# Nanobody variants against a BLUF domain-containing protein

The target was a BLUF domain-containing protein from an unclassified Brevundimonas.

Target sequence: MLYRLVIARELVGGIAPDGRAAAERLGEAMMDNRRDEISGVMLIHAGWLVQMIEGARVDVDRALRRMQADGQGDLHLLGDRPVIHRRATEPIRMCALTPHQVELALAGRALNALEPIELERLLCGEVRRQAA

Starting nanobody, numbered sequentially along the chain: QVQLVESGGGSVQAGGSLRLSCAASGSLSSFLTLAWFRQAPGKGREGVAVINGGTYYADAVKGRFTISQDNAKNTLYLQMNSLKPEDTAMYYCAATKIRLSGDLRFRAGLYDYWGQGTQVTVSS

Backbone model:
């Protein structure tokens, strides 16, 4: 059974990480996710790193524990639910939305204030919900 | 490595009160989510009260139980008032370094640190 977790981190000093150390950490995370058959989408915006990850129960739990141990800020677990299908095909994909598109979708709300379902849609590039 | 130790359990008549304490060998402030769980005989562990910037309660105890944290004493508390026979259970202190949201707060599998428990028995 597949699970989808929605995870957030408040970045140290409210500043997006950059430079060689950040690139190496991302590369390690991509390798870990590929090894464990985890797929996911990541967004860095307004001092937050938000991501969804998808995989088998044991594998997503292991990934969450790796994130706990990496010293890169406090983890917020916003969602953890079973799913039928993956929405991401890559170990880590960066959200394709521009900062302006993200701000429009937030409509004045903080990123970590969205419901997990809303965050999943945002991460996958769905900035508006059509009528049901 | 932090250890959690509960105390304050015992037997009490229905309508009575008890205060549970959870002492930590390390700093409680190192955890982002602290909670009390309980387990009645033949049942699974159920979340009772959670503190992680706000306080949250299971419906069955809302208005009767109060979770609090005293960082100066490095202790987590559960004040239990208006106790009922249904509250009879082993009570556990639990902690995690993850900030949990929504119903995840009451999911025992997300807590990494546990005490050994203290028995609360409420007679009718």

All structures here were modeled, so every effect on binding is a prediction and not a measurement.

## Design 1

Against the template (the best design so far, here the starting nanobody), Lys97Tyr/Arg99Glu was predicted to give a poorer binder. Both positions lay in CDR3. Tyr97 grazed target Gln68 as lysine had, while Glu99 kept the backbone hydrogen bonds to target Leu75 and Leu77 and the packing against His76. These unchanged contacts did not explain the decline, although the loop's loss of positive charge may have contributed.

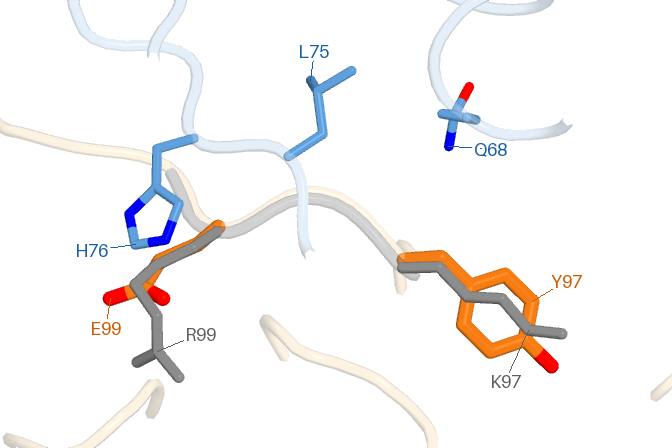
Lys97Tyr/Arg99Glu beside target Gln68, Leu75 and His76, with old side chains in gray, new ones in orange and target residues in blue. In every panel, a dashed line is a polar contact in that particular model; the discussion ignores those that don't recur across predictions.

## Design 2

Following Ile98Leu/Arg99Lys, the modeled complex showed essentially unchanged binding. Ile98 had nestled among target Leu64, Gln68, Leu75 and Leu77; leucine kept the others but lost Leu77. Lys99 preserved arginine's charge and contacts, while binder Asp112 lost its hydrogen bond to target Gln68. These conservative changes seemed tolerable, but the template was retained.

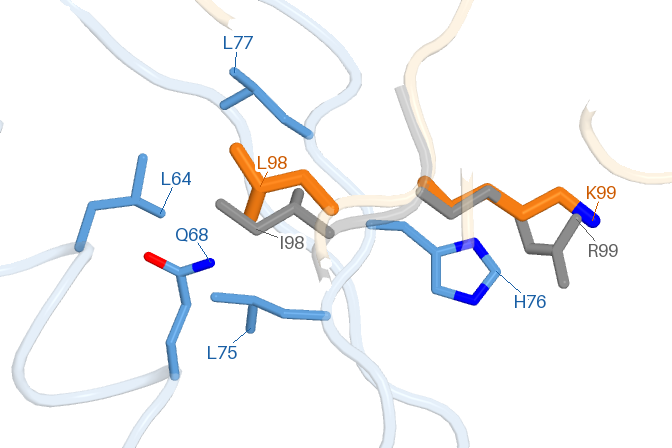
Ile98Leu/Arg99Lys with target Leu64, Gln68, Leu75, His76 and Leu77.

## Design 3

Leu32Phe/Arg107Ile produced much looser predicted binding than the template, and the complex could not be modeled reliably. Leu32, in CDR1, had rested against target Asp74. Arg107, in CDR3, had gripped target Asp80 through packing, a salt bridge and a hydrogen bond to its backbone, despite the like charge of target Arg57 nearby. Isoleucine cannot supply those polar interactions, though the bulkier Phe32 may have shared the blame.

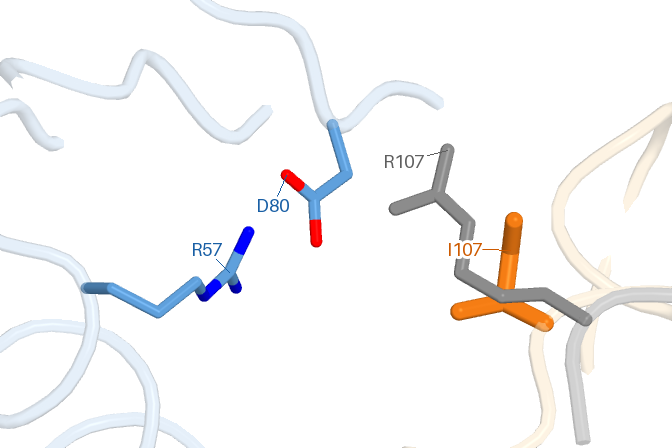
Arg107Ile with target Arg57 and Asp80.

## Design 4

Ile98Leu/Leu104Gln rendered the nanobody far less potent in predicted binding. Leu98 again lost target Leu77. In CDR3, Leu104 had lain across target Leu77, Gly79 and Asp80; glutamine lost Gly79, and binder Arg107 stopped packing on Asp80. Because Leu98 had been tolerated in design 2, suspicion fell on the polar amide, probably a poor cover for this stretch of strand.

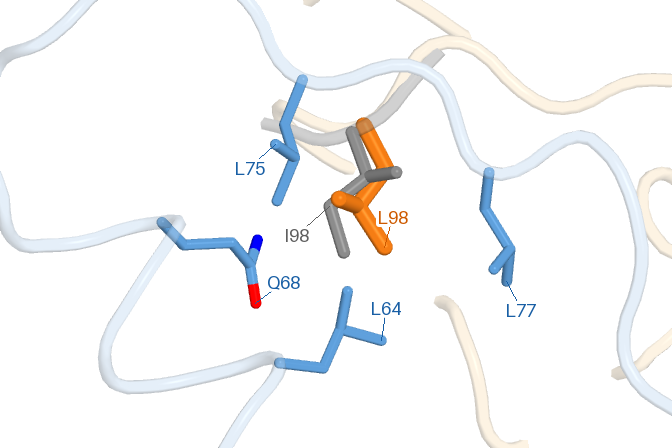
Ile98Leu among target Leu64, Gln68, Leu75 and Leu77.

## Design 5

Thr96Ile/Arg107Glu gave a worse binder in the model. At the base of CDR3, Ile96 brushed target Gln68 just as threonine had. Glu107 held no lasting contact, plausibly because target Asp80 repelled it, and nearby Arg57 offered no replacement salt bridge. Binder Leu110 also lost its packing on target Leu77, and binder Asp112 its hydrogen bond to Gln68.

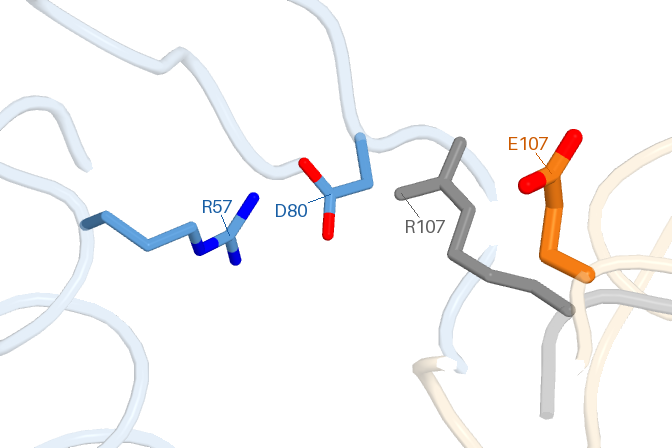
Arg107Glu with target Arg57 and Asp80.

## Design 6

Against the template, Ile98Val/Leu104Phe was predicted to leave a much poorer binder. No dependable pose emerged, so the new contacts were unknown. Valine shortened the side chain facing target Leu64, while phenylalanine put a rigid ring where leucine had fitted over Leu77, Gly79 and Asp80. Both were hydrophobic, suggesting that shape mattered at one or both sites.

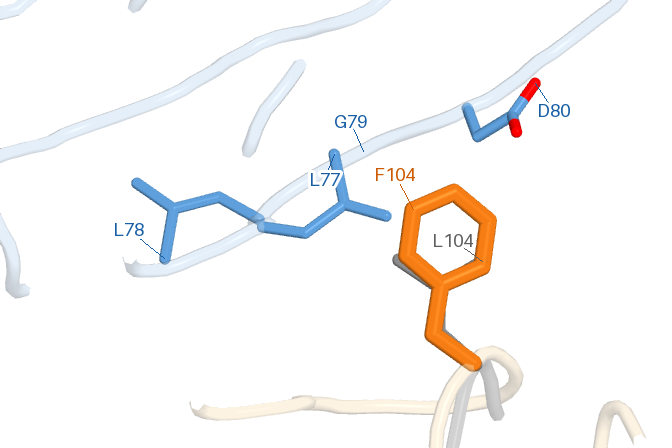
Leu104Phe, laid onto the template's pose, with target Leu77, Leu78, Gly79 and Asp80.

## Design 7

Following Ile98Tyr/Arg107Leu, predicted binding was severely impaired, with no trustworthy placement on the target. Tyrosine may have been too large for the space Ile98 occupied among target Leu64, Gln68, Leu75 and Leu77, and Leu107 could not form the salt bridge to Asp80. Either could have accounted for the loss.

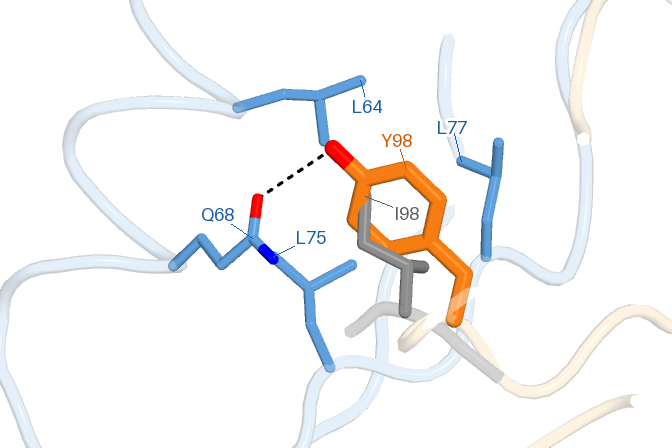
Ile98Tyr among target Leu64, Gln68, Leu75 and Leu77.

## Design 8

Leu34Val/Ser101Ala produced predicted binding about equivalent to the template's, and was not carried forward. CDR1 position 34 made no stable target contact in either form. In CDR3, Ala101 kept serine's backbone hydrogen bond to target Leu77 and its packing on Leu78, so the hydroxyl appeared dispensable. Binder Leu104 gained contact with Leu78, while binder Arg107 lost its packing on Asp80.

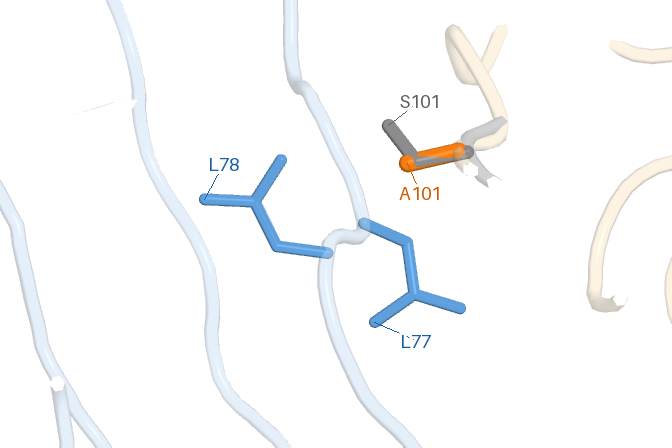
Ser101Ala beside target Leu77 and Leu78.

## Design 9

Thr96Val/Ile98Val left the nanobody neither clearly more nor less potent in predicted binding, so the template stood. Val96 gave up threonine's faint contact with target Gln68, and Val98 lost Leu64 but kept Gln68, Leu75 and Leu77. Binder Arg107's packing on Asp80 and binder Asp112's hydrogen bond to Gln68 also disappeared. The tolerance of Val98 here pointed to Phe104 as the likelier problem in design 6.

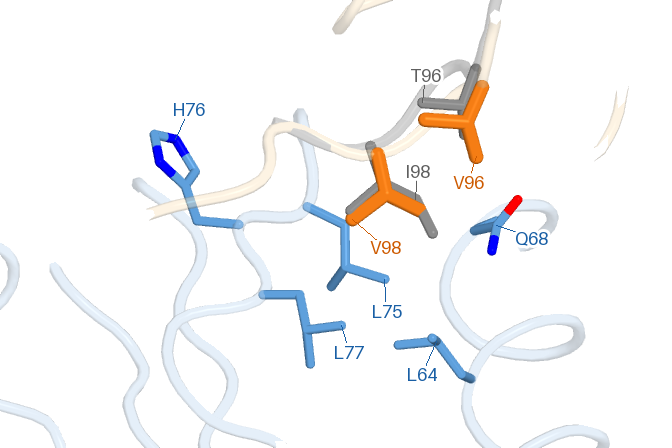
Thr96Val/Ile98Val with target Leu64, Gln68, Leu75, His76 and Leu77.

## Design 10

Leu28Ile/Thr96Val gave a better predicted binder and became the template. CDR1 position 28 had no persistent target contact before or after, and Val96 again withdrew from target Gln68. Binder Arg107 lost its packing on Asp80 but kept its polar bonds there. Binder Asp112 lost its hydrogen bond to Gln68 and, in this template, formed a salt bridge with target Arg65. The substituted residues' own contacts did not explain the gain, which may have come from a subtle adjustment of the loops.

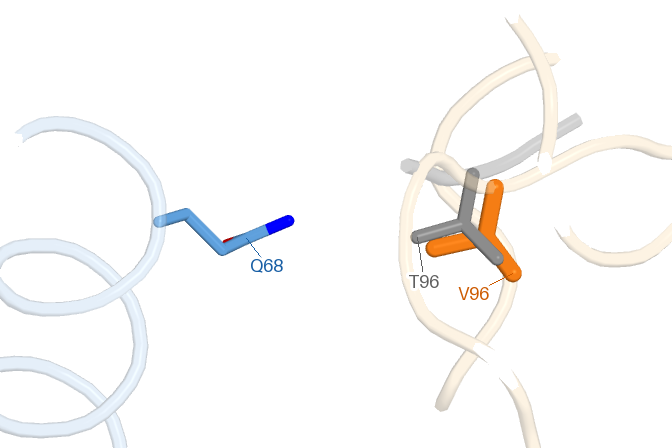
Thr96Val near target Gln68.

## Design 11

Against the new template, Leu32Tyr/Asp112Leu was predicted to make a much poorer binder. Tyr32 kept leucine's packing on target Asp74 and added a hydrogen bond to it. Leu112, near the end of CDR3, still touched target Arg65 but could not pair with its charge. The lost salt bridge was a plausible cause, though an aromatic ring at 32 may also have been costly despite its new bond.

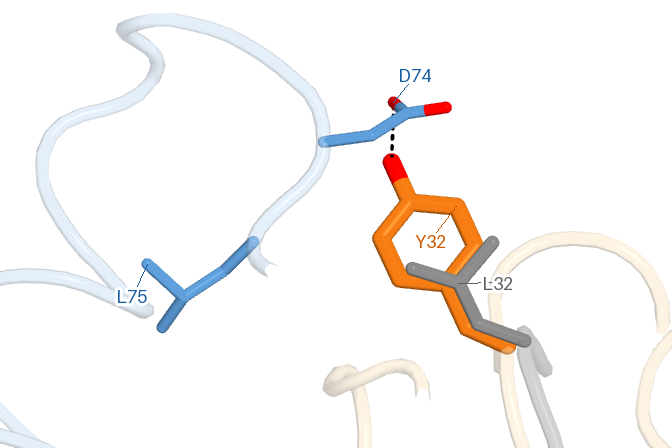
Leu32Tyr beside target Asp74 and Leu75.

## Design 12

Following Leu104Asn/Arg107Glu, predicted binding fell sharply and no convincing complex formed. Asparagine replaced the nonpolar cover over target Leu77, Gly79 and Asp80 with a small amide, while glutamate reversed the charge that had paired with Asp80. Together they probably undermined the hold on that end of the strand.

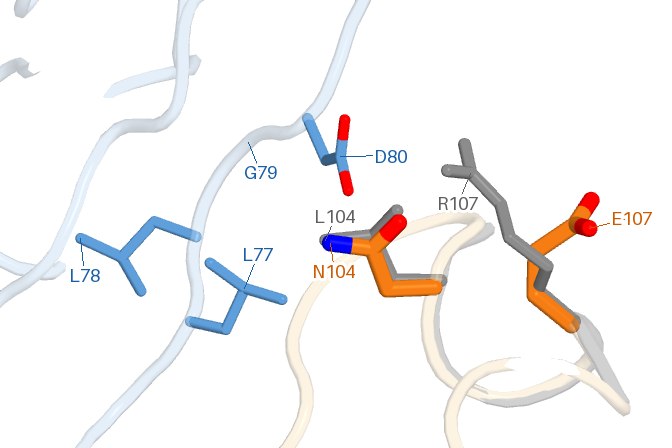
Leu104Asn/Arg107Glu, laid onto the template's pose, with target Leu77, Leu78, Gly79 and Asp80.

## Design 13

Leu32Asn/Asp112Thr produced looser modeled binding than the template. Asn32 only skimmed target Asp74, where leucine had packed, and Thr112 lost the salt bridge to Arg65 without finding another partner. Being polar was apparently no substitute for carrying a negative charge, although the two losses could not be separated.

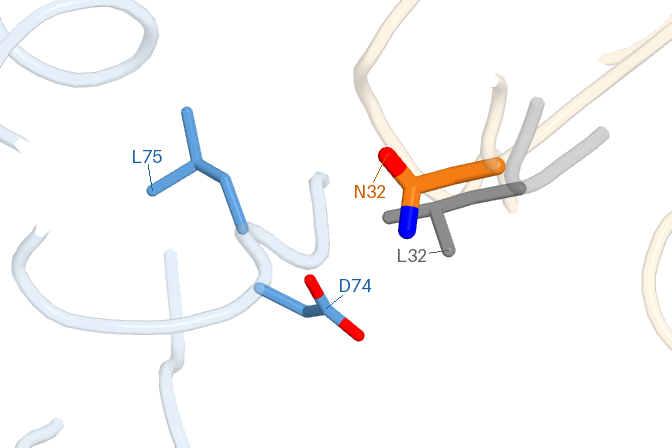
Leu32Asn beside target Asp74 and Leu75.

## Design 14

Leu32Gly/Asp112Gln rendered the nanobody much less potent in predicted binding. Glycine, lacking a side chain, lost target Asp74 altogether and may have loosened CDR1. Neutral Gln112 traded the salt bridge with target Arg65 for a glancing contact with Gln68. As in design 13, both of these flanking contacts suffered together.

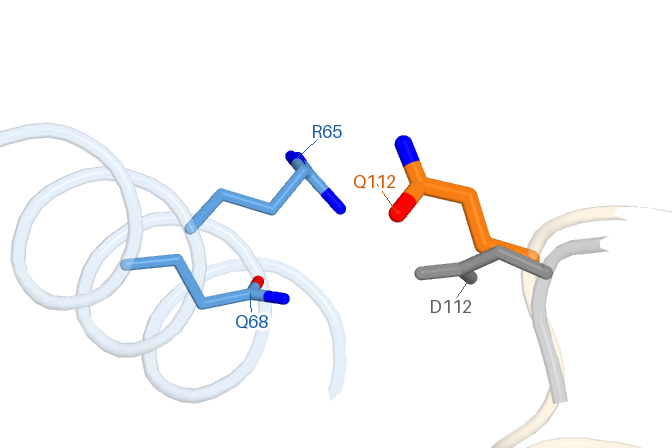
Asp112Gln near target Arg65 and Gln68.

## Design 15

Ile98Trp/Asp112Glu gave a worse predicted binder, which docked in a different pose. Trp98 abandoned isoleucine's site for target Ala8, Trp48, His76, Leu78, Leu111, Asn112 and Leu119. Glu112 kept its charge but rested on target His76 instead of pairing with Arg65. The indole was probably too large for the original site, and its broad new contacts did not compensate.

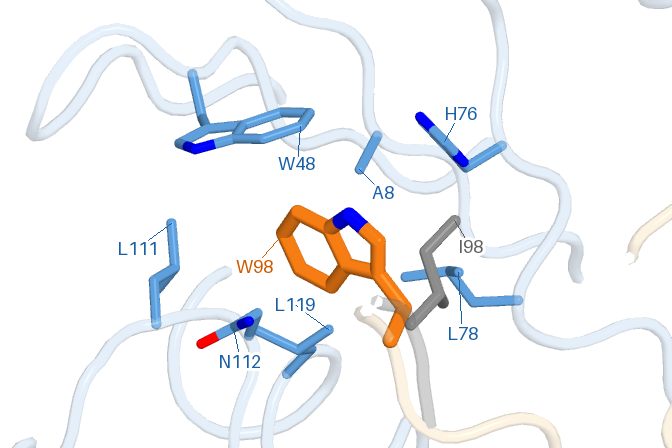
Ile98Trp, with the old binder laid onto the new pose, among target Ala8, Trp48, His76, Leu78, Leu111, Asn112 and Leu119.

## Design 16

Against the template, Ile98Gly/Leu104Tyr was predicted to yield a far poorer binder, with no well-defined pose. Glycine removed the side chain that had filled the space beside target Leu64 and Leu75, and tyrosine again put a ring where Leu104 had covered Gly79. Both changes affected residues that had packed on target Leu77, which may explain the severity.

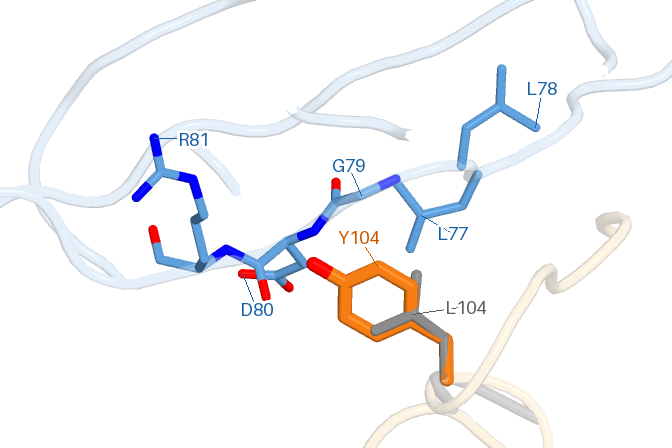
Leu104Tyr, laid onto the template's pose, with target Leu77, Leu78, Gly79, Asp80 and Arg81.

## Design 17

Following Ser101Tyr/Ala108Pro, the modeled complex showed improved binding, and this design became the template. Tyr101 kept serine's backbone hydrogen bond to target Leu77 and its contact with Leu78. It added packing on His76, Leu77 and the helical residue Asn112, along with hydrogen bonds to His76 and Asn112. A ring with a polar tip seemed well suited to this mixed surface. Pro108, like alanine, made no sustained target contact, but it may have helped by stiffening CDR3.

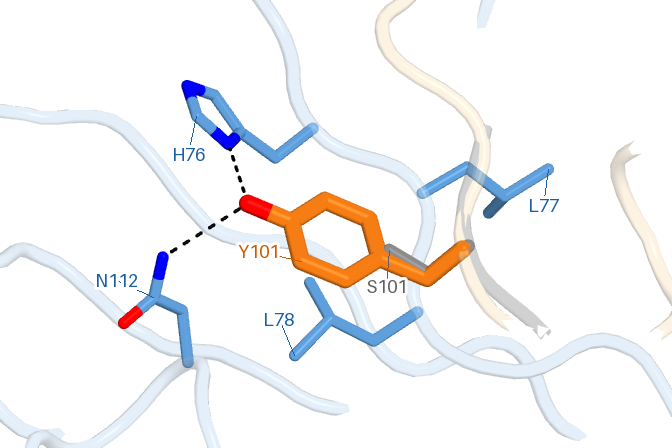
Ser101Tyr with target His76, Leu77, Leu78 and Asn112.

## Design 18

Asn52Ala/Lys97Arg produced tighter predicted binding than that template, and both substitutions were kept. CDR2 position 52 had no regular contact with the target in either form, and Arg97 brushed target Gln68 as lysine had, preserving the positive charge. The contacts offered no explanation for the gain.

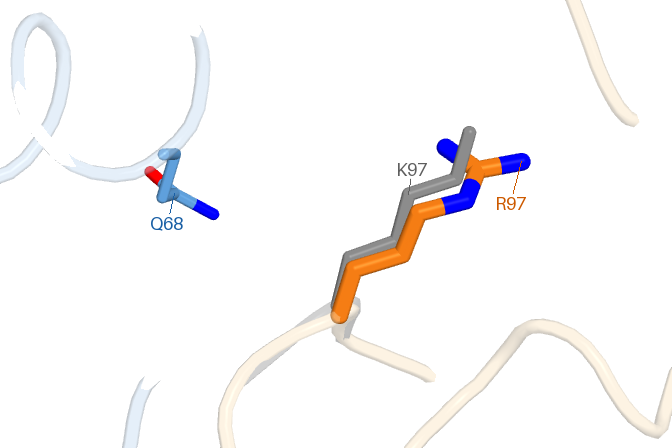
Lys97Arg near target Gln68.

## What this target wants from a binder

The best design overall was design 18, carrying Leu28Ile/Asn52Ala/Thr96Val/Lys97Arg/Ser101Tyr/Ala108Pro. It was predicted to bind far better than the starting nanobody, with a confidently modeled interface.

Final sequence: QVQLVESGGGSVQAGGSLRLSCAASGSISSFLTLAWFRQAPGKGREGVAVIAGGTYYADAVKGRFTISQDNAKNTLYLQMNSLKPEDTAMYYCAAVRIRLYGDLRFRPGLYDYWGQGTQVTVSS

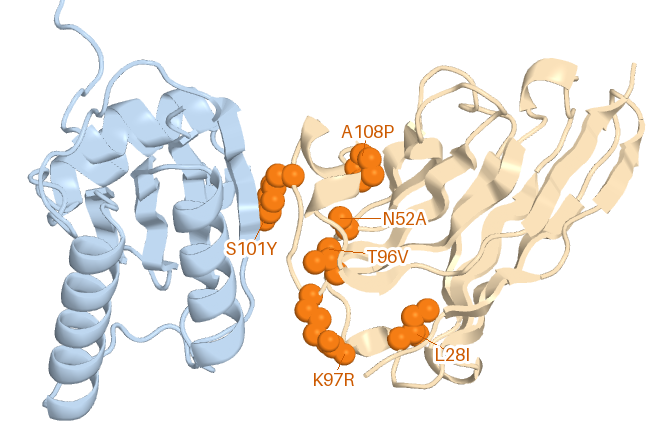
The final complex, with the target in pale blue, the binder in pale orange and side chains that differ from the start as orange spheres.

The predictions favored a CDR3 lying along the target's strand from His76 to Asp80, held by backbone hydrogen bonds from binder position 99 to Leu75 and Leu77, and from position 101 to Leu77. Target Leu77 was the hydrophobic center, covered by binder Ile98, Leu100, Tyr101, Leu104 and Leu110.

Position 98 suited a medium aliphatic side chain: isoleucine, with leucine or valine tolerated. Position 104 did best as leucine. Position 101 accepted small residues but had room for a tyrosine reaching target His76 and Asn112. Around this core, the models favored binder Arg107 against target Asp80, binder Asp112 against target Arg65, and binder Leu32 against target Asp74. Every gain also involved a position with no steady target contact, so such positions seemed worth exploring.

Since substitutions always came in pairs, individual effects remained inferences. With that caveat, the predictions argued against glycine or aromatic rings at 98, amides or rings at 104, and replacing Leu32, Arg107 or Asp112. They also favored keeping positive charge at 97 and 99, and showed that an added hydrogen bond or a broader contact patch did not guarantee a better design.